The target is a response regulator transcription factor from Paenarthrobacter.

Target sequence: MEGITHRIRVVLIDDEELIRAGLALVLATEPDIEVVGEAGDGTSGINTVISVRPDVVVMDVRMRGTDGITATRLLNSKDFEAEHGTAPPILILTTFGDDADVDSALRSGATGFLLKNSAPQILAAAIRALARGEGWVDSSVTKSLLRQYGTNPKREFTQARRRPPGQEELRDLTPREQEVLAAMARGLKNSQIAEELFLSETTVKSHVHRILMKLGLTDRSQAVAVAFRSGLMQPRSE

Starting minibinder sequence: MSEPVRMLEELLRELEPSPRPNDGNKRPLRRLRRLKRLLKKRDSSGDDDDDDRDSYDFLSYILRRAARAIRAMRRRDRDRE

Co-folded model of the target and the binder:
Amino acid sequence: MEGITHRIRVVLIDDEELIRAGLALVLATEPDIEVVGEAGDGTSGINTVISVRPDVVVMDVRMRGTDGITATRLLNSKDFEAEHGTAPPILILTTFGDDADVDSALRSGATGFLLKNSAPQILAAAIRALARGEGWVDSSVTKSLLRQYGTNPKREFTQARRRPPGQEELRDLTPREQEVLAAMARGLKNSQIAEELFLSETTVKSHVHRILMKLGLTDRSQAVAVAFRSGLMQPRSE
Amino acid sequence: MSEPVRMLEELLRELEPSPRPNDGNKRPLRRLRRLKRLLKKRDSSGDDDDDDRDSYDFLSYILRRAARAIRAMRRRDRDRE
Repeated sequence: MEGITHRIRVVLIDDEELIRAGLALVLATEPDIEVVGEAGDGTSGINTVISVRPDVVVMDVRMRGTDGITATRLLNSKDFEAEHGTAPPILILTTFGDDADVDSALRSGATGFLLKNSAPQILAAAIRALARGEGWVDSSVTKSLLRQYGTNPKREFTQARRRPPGQEELRDLTPREQEVLAAMARGLKNSQIAEELFLSETTVKSHVHRILMKLGLTDRSQAVAVAFRSGLMQPRSE
Repeated sequence: MSEPVRMLEELLRELEPSPRPNDGNKRPLRRLRRLKRLLKKRDSSGDDDDDDRDSYDFLSYILRRAARAIRAMRRRDRDRE
């Protein structure tokens, strides 16, 4: 066969069918990535991994039945390796940087950790890194990992590397709220934001309200100022 | 009808009447159609999962990412001509 058309083969394991379908959609836009299997729990996920032999496993932590940490442990067990060979690298999705979940996942042999809310933005990059034999740690999870090993995440190398000066203000905003905030900062009216982001105007108004509440602000121009100083926006030429 | 369903329907409208078939559109289109079916089933059934608001927020974000990627891919295909 002429040419190398290798795609990274991925199994998605997540008990929320709608979210799993959405992640599959995001990956379907990547020419070098193919979802070759899906499962809704840890046990069926392991069987799917055995059956299709993917390059990377994307594993949700909290699932009904066999959870993602247990499934990761089993995939990385010596019994599994003896019977099926070395498991593919496992990218954990976690809702929080919960110290217990992060620690358990590290001990289970996962080599990638990603917040579920960050997954649509960076999932493809994380998959590519794991497929190359590298690790991936979301910056939100890094603090928790460093605390688990007794390393103070407030030592200057961690603080200096991870956070631009305004980003702390945005940590309570969802990714969608950040997009609405960025659109507000561009001067778009709610109807224009709705059109650009494929939302109803009512939904945009709700997001604007929640943004103001979460930032402790009372008006739109204050929110715009936060968007610019947080690094959410590129400064205009000037 | 929920906002993710509306977003999906608009994106399908953009993608389905493609004047030239290509492999780049086939995989996202199949995934969009599946996602539309799942969303419509969920909206119609009155699903008892009351904490779905976070899932819908997450899904809206997913759809915006997919839309940007699809539109960029279509622009690149046009520019190759």

All structures and outcomes here are computed predictions, so experiments could tell a different story.

What follows from the binder substitutions L32→G and S60→G, where L32 rests on target L25 and S60 has no steady partner? The design ranks far lower, leaving the start as the running best. The variant cannot be placed reliably on the target. Glycine removes a nonpolar contact at 32 and probably loosens both helices involved.

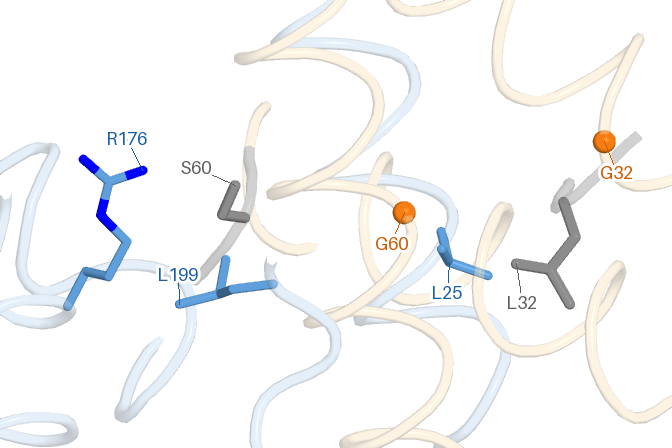
L32→G and S60→G are overlaid on the earlier pose, with old side chains gray, new ones orange and target L25, R176 and L199 blue. Throughout, dashed lines are the polar contacts of just the one model drawn; some don't hold up in repeat predictions, and the text doesn't count them.

Do E10→Q and R64→L matter, when neither original residue steadily touches the target? The ranking is about unchanged, and neither is kept. The new side chains also stay off the target. A few contacts disappear elsewhere, including that of binder L59 with target L18, at no evident cost.

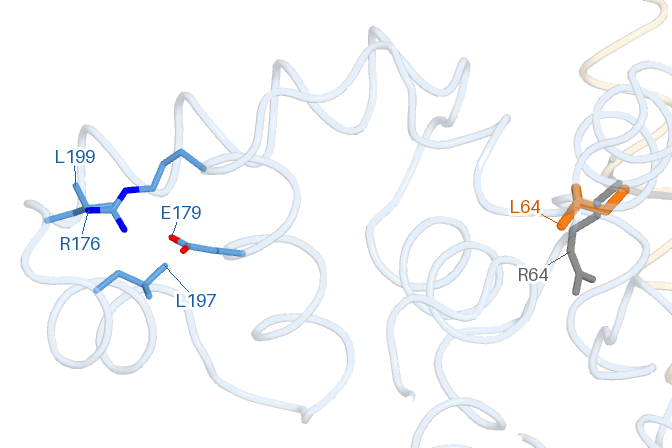
R64→L is shown with target R176, E179, L197 and L199.

Binder P28 lies against target A28 and T29, and binder I62 against target G22, V26 and P120. How do P28→V and I62→V fare? They rank higher and make the new running best. Both valines keep those partners, while the pose shifts and binder D23 gains a salt bridge to target R7. Removing proline may steady the second helix, or a smaller residue 62 may seat the third better.

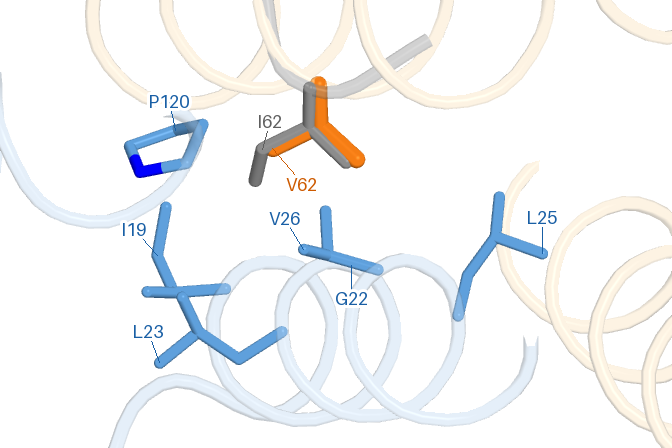
I62→V is shown among target G22, L25, V26 and P120.

What about V28→I, facing target A28 and T29, with L39→Q, at a leucine touching target L18? This trial ranks about level with the running best, which stays. Isoleucine keeps both contacts, whereas glutamine only grazes target L18, suggesting some tolerance at these positions.

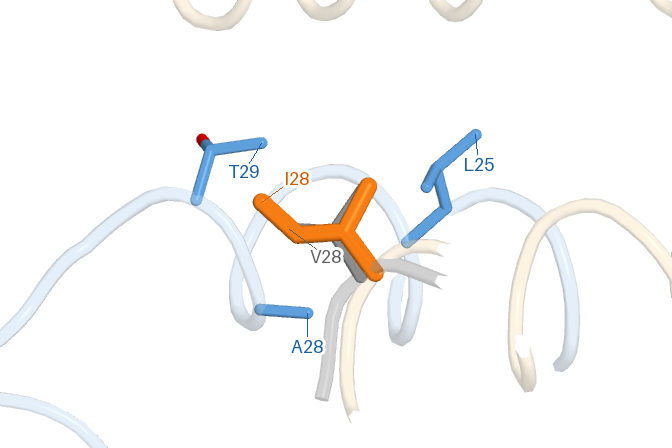
V28→I is shown beside target L25, A28 and T29.

Binder R31 touches target A24 and L25 and pairs with target E38. Binder L38 meets target E17 and L18, binder L59 shares that leucine, and binder I70 has no steady contact. What do R31→W, L38→F, L59→I and I70→V do? Together they rank lower. Tryptophan trades the salt bridge for target A21 and V35, isoleucine keeps target L18, and phenylalanine loses it. Poorer coverage of that leucine is one possible cause.

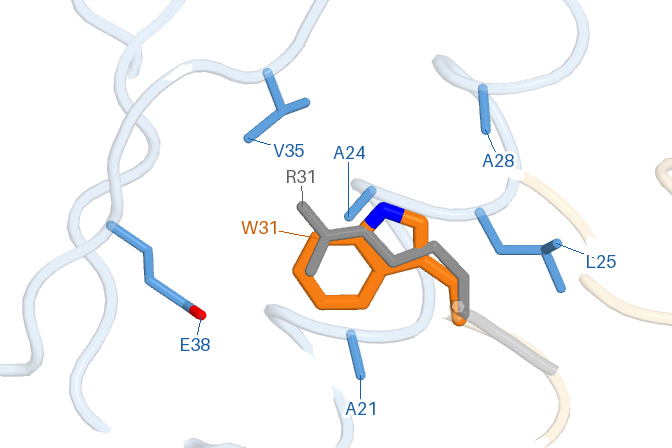
R31→W is overlaid on the new pose near target A21, A24, L25, V35 and E38.

Where do L38→D and L59→M lead, given that both binder leucines help cover target L18? The variant ranks far lower. Methionine reaches target L18 and G22, but aspartate only brushes target L18 and A21, and binder V62 loses target V26. Aspartate is probably too short to cover this patch, and it tends to weaken helices.

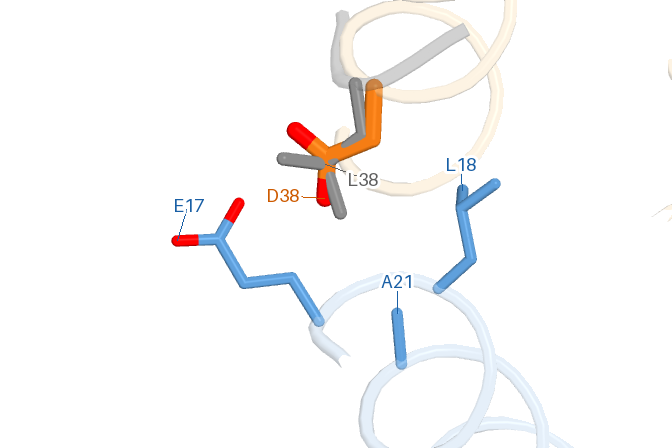
L38→D is shown with target E17, L18 and A21.

Binder G24 makes no steady contact, while binder R31 still bridges to target E38. What comes of G24→Q and R31→N? The pair ranks higher and is carried forward. Glutamine hydrogen-bonds to the backbone of target T29 and leans on target P31. Asparagine retains target A24 and L25 without the salt bridge, and binder R68 gains a hydrogen bond to target Q121. The added contacts may outweigh the lost ones, though neither substitution is tested alone.

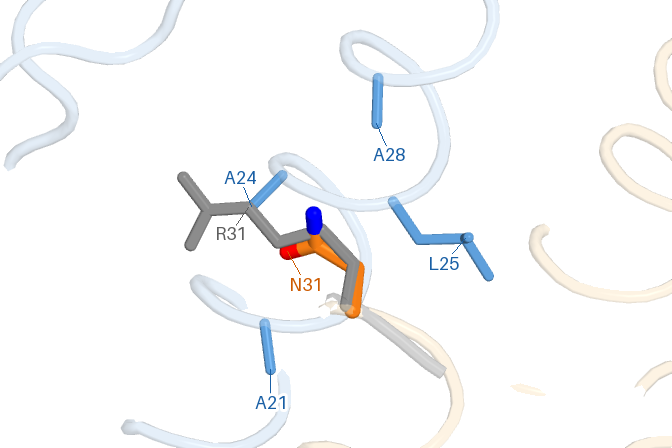
R31→N is overlaid on the new pose beside target A21, A24, L25 and A28.

How does the design respond to R42→D, at a contact with target L18, and F58→M, whose original ring meets target I19, L23, K116 and P120? It ranks lower. Aspartate hardly reaches target L18, while methionine keeps target I19 and P120 but exchanges the other two for target N117. Thinner nonpolar packing at either site could be responsible.

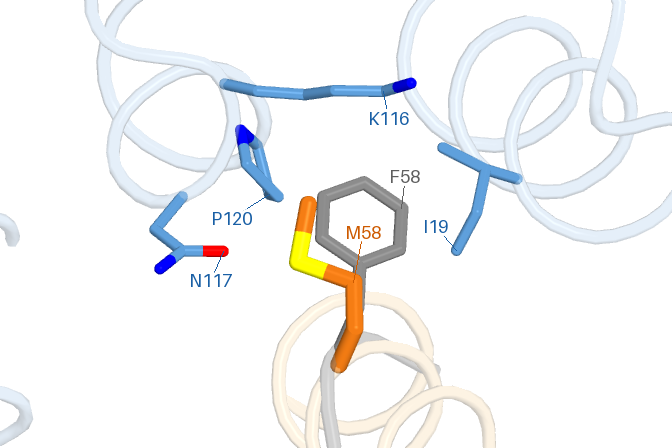
F58→M is overlaid on the new pose among target I19, K116, N117 and P120.

Binder R34 pairs with target E38, binder L35 covers target A21, G22 and L25, binder D54 lacks a steady partner, and binder R68 bonds to target Q121. What is the effect of R34→Y, L35→F, D54→G and R68→Y? The result ranks lower. Binder Y34 hydrogen-bonds to target E17 and the phenylalanine adds target L18, but both arginines' polar links vanish. Those may be worth more than the extra packing.

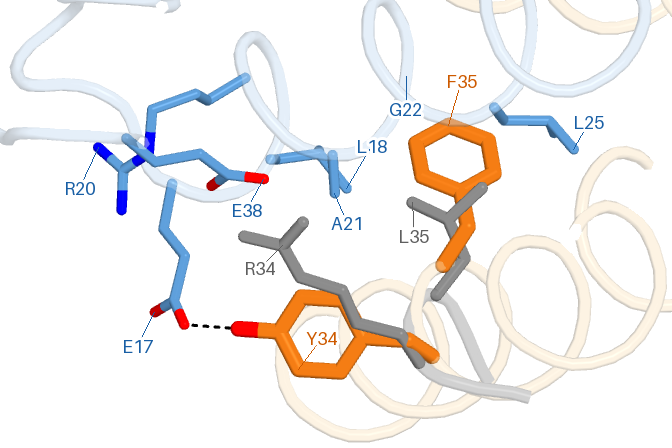
L35→F and R34→Y are shown with target E17, L18, A21, L25 and E38.

What if that same leucine shrinks through L35→A, while S55→G replaces a serine hydrogen-bonded to target E16? This ranks lower too. Alanine has no steady contact, and glycine merely skims target L18 and I19. A gap over the target helix is a plausible cost, as are the missing hydrogen bond and glycine's flexibility.

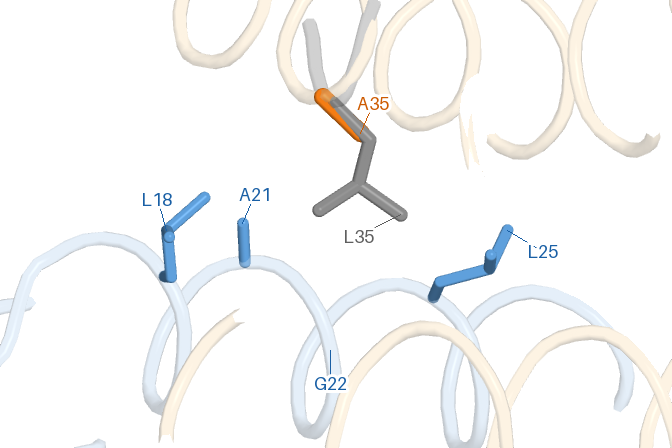
L35→A is shown opposite target L18, A21, G22 and L25.

Binder R27 sits near the like charge of target R7, and binder R68 bonds to target Q121. How do R27→Y and R68→L compare with the running best? They rank lower. Tyrosine touches target A28 and bonds to the backbone of target V35, but leucine finds no partner, and binder R65 loses a salt bridge to target E30. The losses along the third helix may exceed any relief from repulsion.

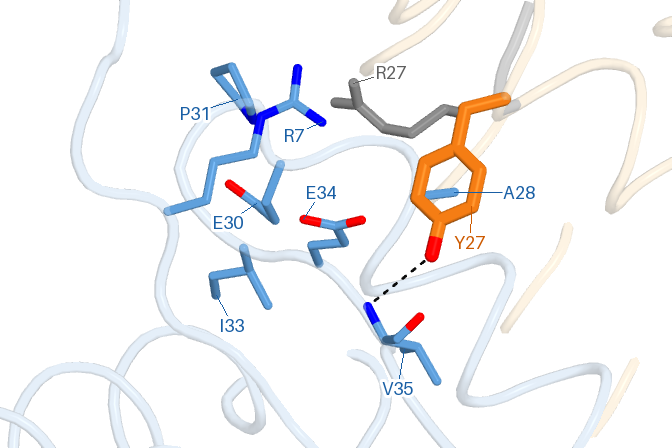
R27→Y is shown near target R7, A28, E30 and V35.

Binder F58 spans target I19, L23, K116 and P120, binder Y61 touches target P120, binder R68 bonds to target Q121, and binder A69 meets target T29. What happens with F58→H, Y61→W, R68→Y and A69→L? The set ranks lower. Histidine keeps only target I19, tryptophan makes glancing contact, tyrosine turns to target D172 and K214, and leucine stays on target T29. A more polar ring at 58 probably suits this largely nonpolar patch less well.

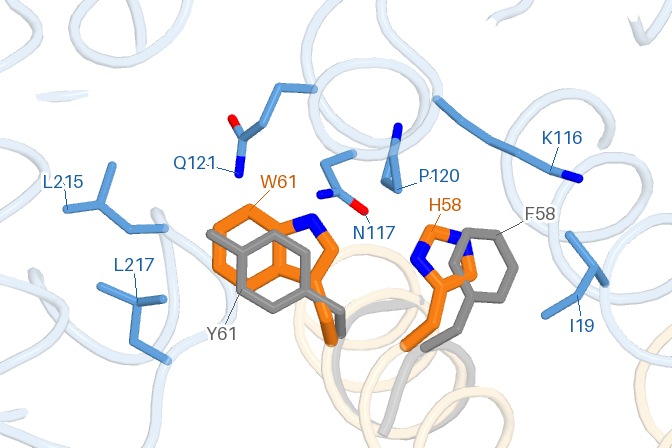
F58→H and Y61→W are overlaid on the new pose near target I19, N117, P120 and Q121.

Does the ranking move with S55→D, at the hydrogen bond to target E16, and V62→A, facing target G22, V26 and P120? It stays about the same, and the running best is retained. Aspartate touches target I19 but sits near the negative charge of target E16, while alanine loses target V26. The contacts do not explain why this costs so little.

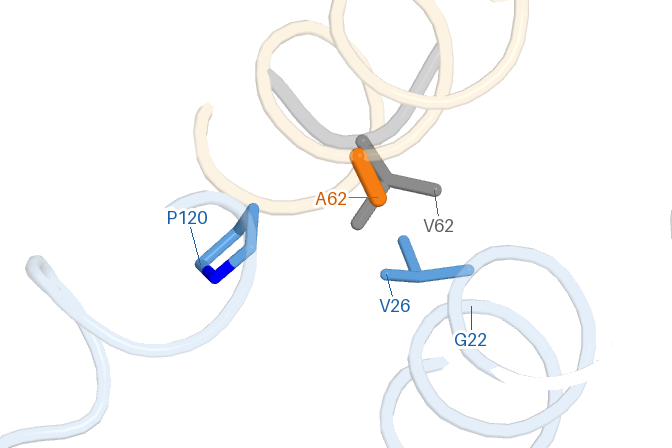
V62→A is overlaid on the new pose with target G22, V26 and P120.

Binder Q24 engages target T29 and P31, and binder L38 lies on target E17 and L18. What do Q24→V and L38→H bring? The design ranks lower. Valine keeps both neighbors but cannot make glutamine's hydrogen bond, and histidine holds only target E17. Either loss could account for the drop.

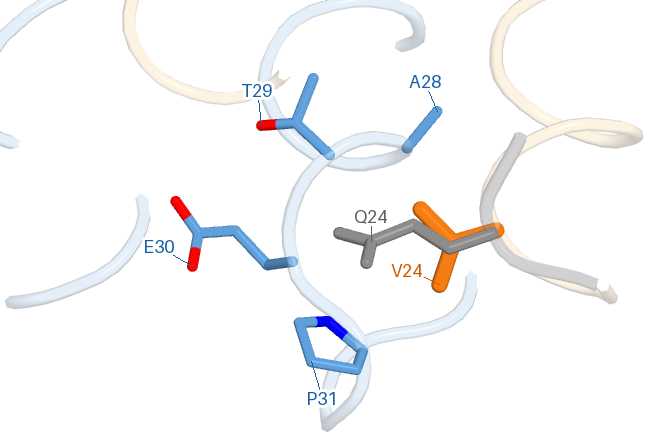
Q24→V is shown beside target A28, T29, E30 and P31.

Binder L38 and R42 touch target L18, binder S55 bonds to target E16, and binder Y61 rests on target P120. How do L38→E, R42→Y, S55→M and Y61→L turn out? They rank higher, and all enter the running best. Methionine spreads over target E16, L18 and I19, while tyrosine and leucine keep the earlier partners. Glutamate, longer than aspartate, reaches target L18 and A21 despite the nearby charge of target E17. Fuller packing around target L18 may explain the gain, but no single substitution can be credited.

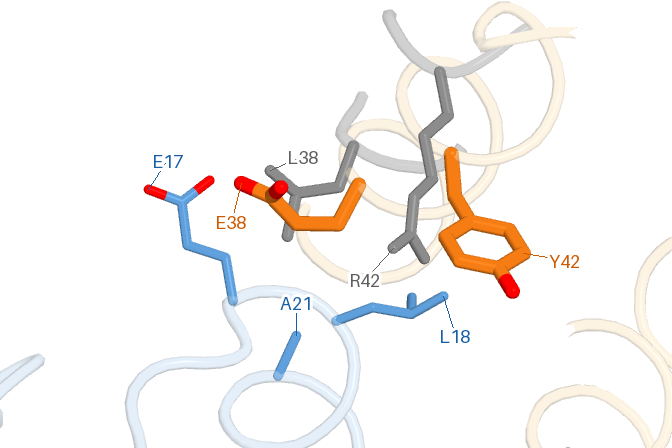
L38→E and R42→Y are shown with target E17, L18 and A21.

What results from L32→Q, at the contact with target L25, and D51→H, at a position with no steady partner? The pair ranks lower. Histidine gains a hydrogen bond to target E16, but glutamine scarcely meets target L25. As with glycine earlier, losing the leucine-to-leucine contact is the likely cost.

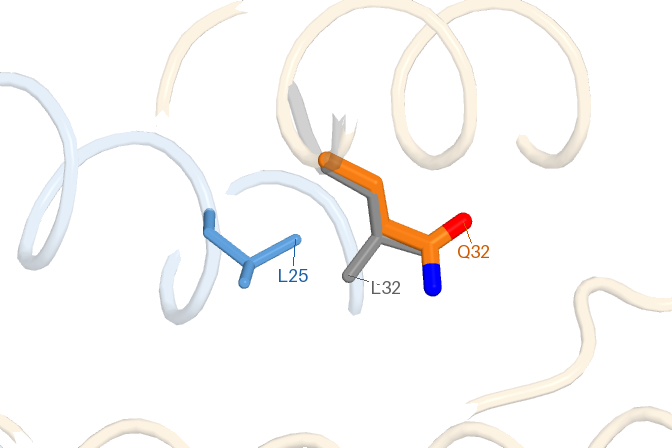
L32→Q is shown next to target L25.

Binder R34 pairs with target E38, binder L35 touches target A21, binder L61 touches target P120, and binder R80 has no steady contact. Where do R34→H, L35→F, L61→F and R80→N land? They rank lower than the running best. Both phenylalanines broaden their contacts, while histidine keeps target A21 without the salt bridge. Again, the lost bridge and the added bulk at 35 cannot be separated as causes.

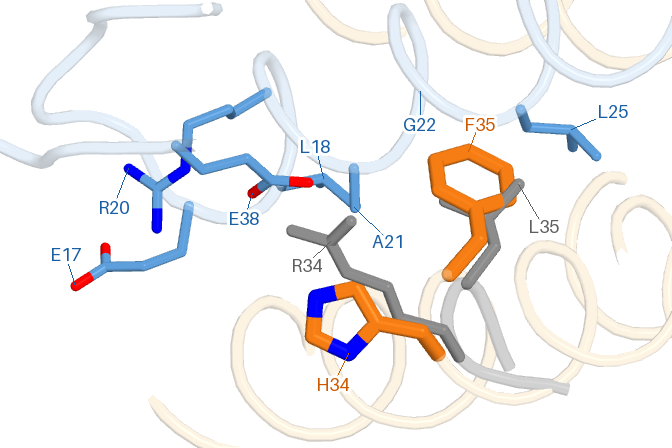
L35→F and R34→H are shown with target L18, A21, G22, L25 and E38.

Binder L32 meets target L25, binder L39 and L59 flank target L18, and binder R65 lies on target V26 and P120 while pairing with target E30. What do L32→V, L39→E, L59→A and R65→Y produce? The variant ranks far lower. Valine and alanine keep their partners with less bulk, glutamate nearly loses target L18, and tyrosine gives up the salt bridge while adding target Q121. Several small losses probably add up.

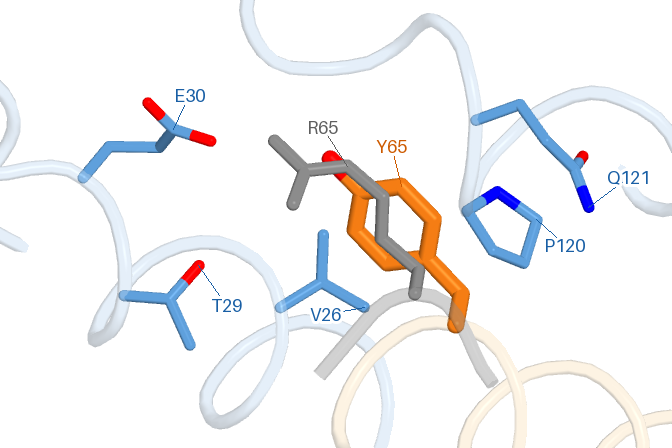
R65→Y is shown among target V26, T29, E30, P120 and Q121.

The best design overall carries G24→Q, P28→V, R31→N, L38→E, R42→Y, S55→M, Y61→L and I62→V. It ranks far higher than the start, and its interface is predicted with confidence.

Final sequence: MSEPVRMLEELLRELEPSPRPNDQNKRVLRNLRRLKRELKKYDSSGDDDDDDRDMYDFLSLVLRRAARAIRAMRRRDRDRE

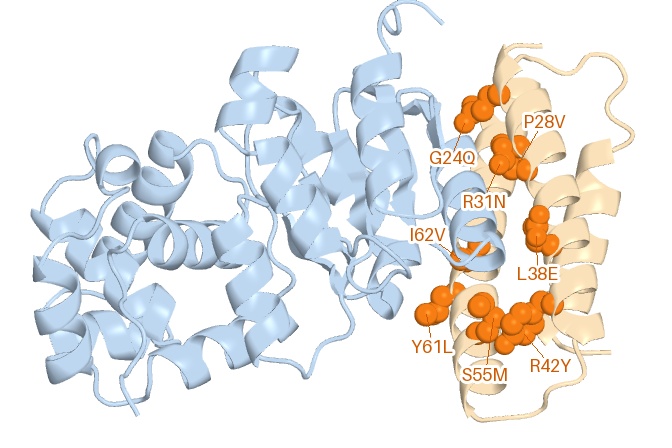
The final complex shows the target in pale blue and the binder in pale orange, with side chains changed from the start as orange spheres.

The predictions favor a binder whose second and third helices cover the target's nonpolar surface around L18, L25 and P120. On the binder, that means leucines at 32, 35 and 59, phenylalanine at 58, modest nonpolar residues at 28 and 62, and side chains at 38, 42 and 55 that can lie against target L18. Around this core, the favored design links binder Q24 to the backbone of target T29, and binder R34, R65 and R68 to target E38, E30 and Q121, respectively.

The predictions disfavor glycine or polar residues at binder position 32, aspartate or rings at 38, and aromatic replacements for the interface arginines. Because every trial combines substitutions, these preferences remain inferences, firmest where several trials agree.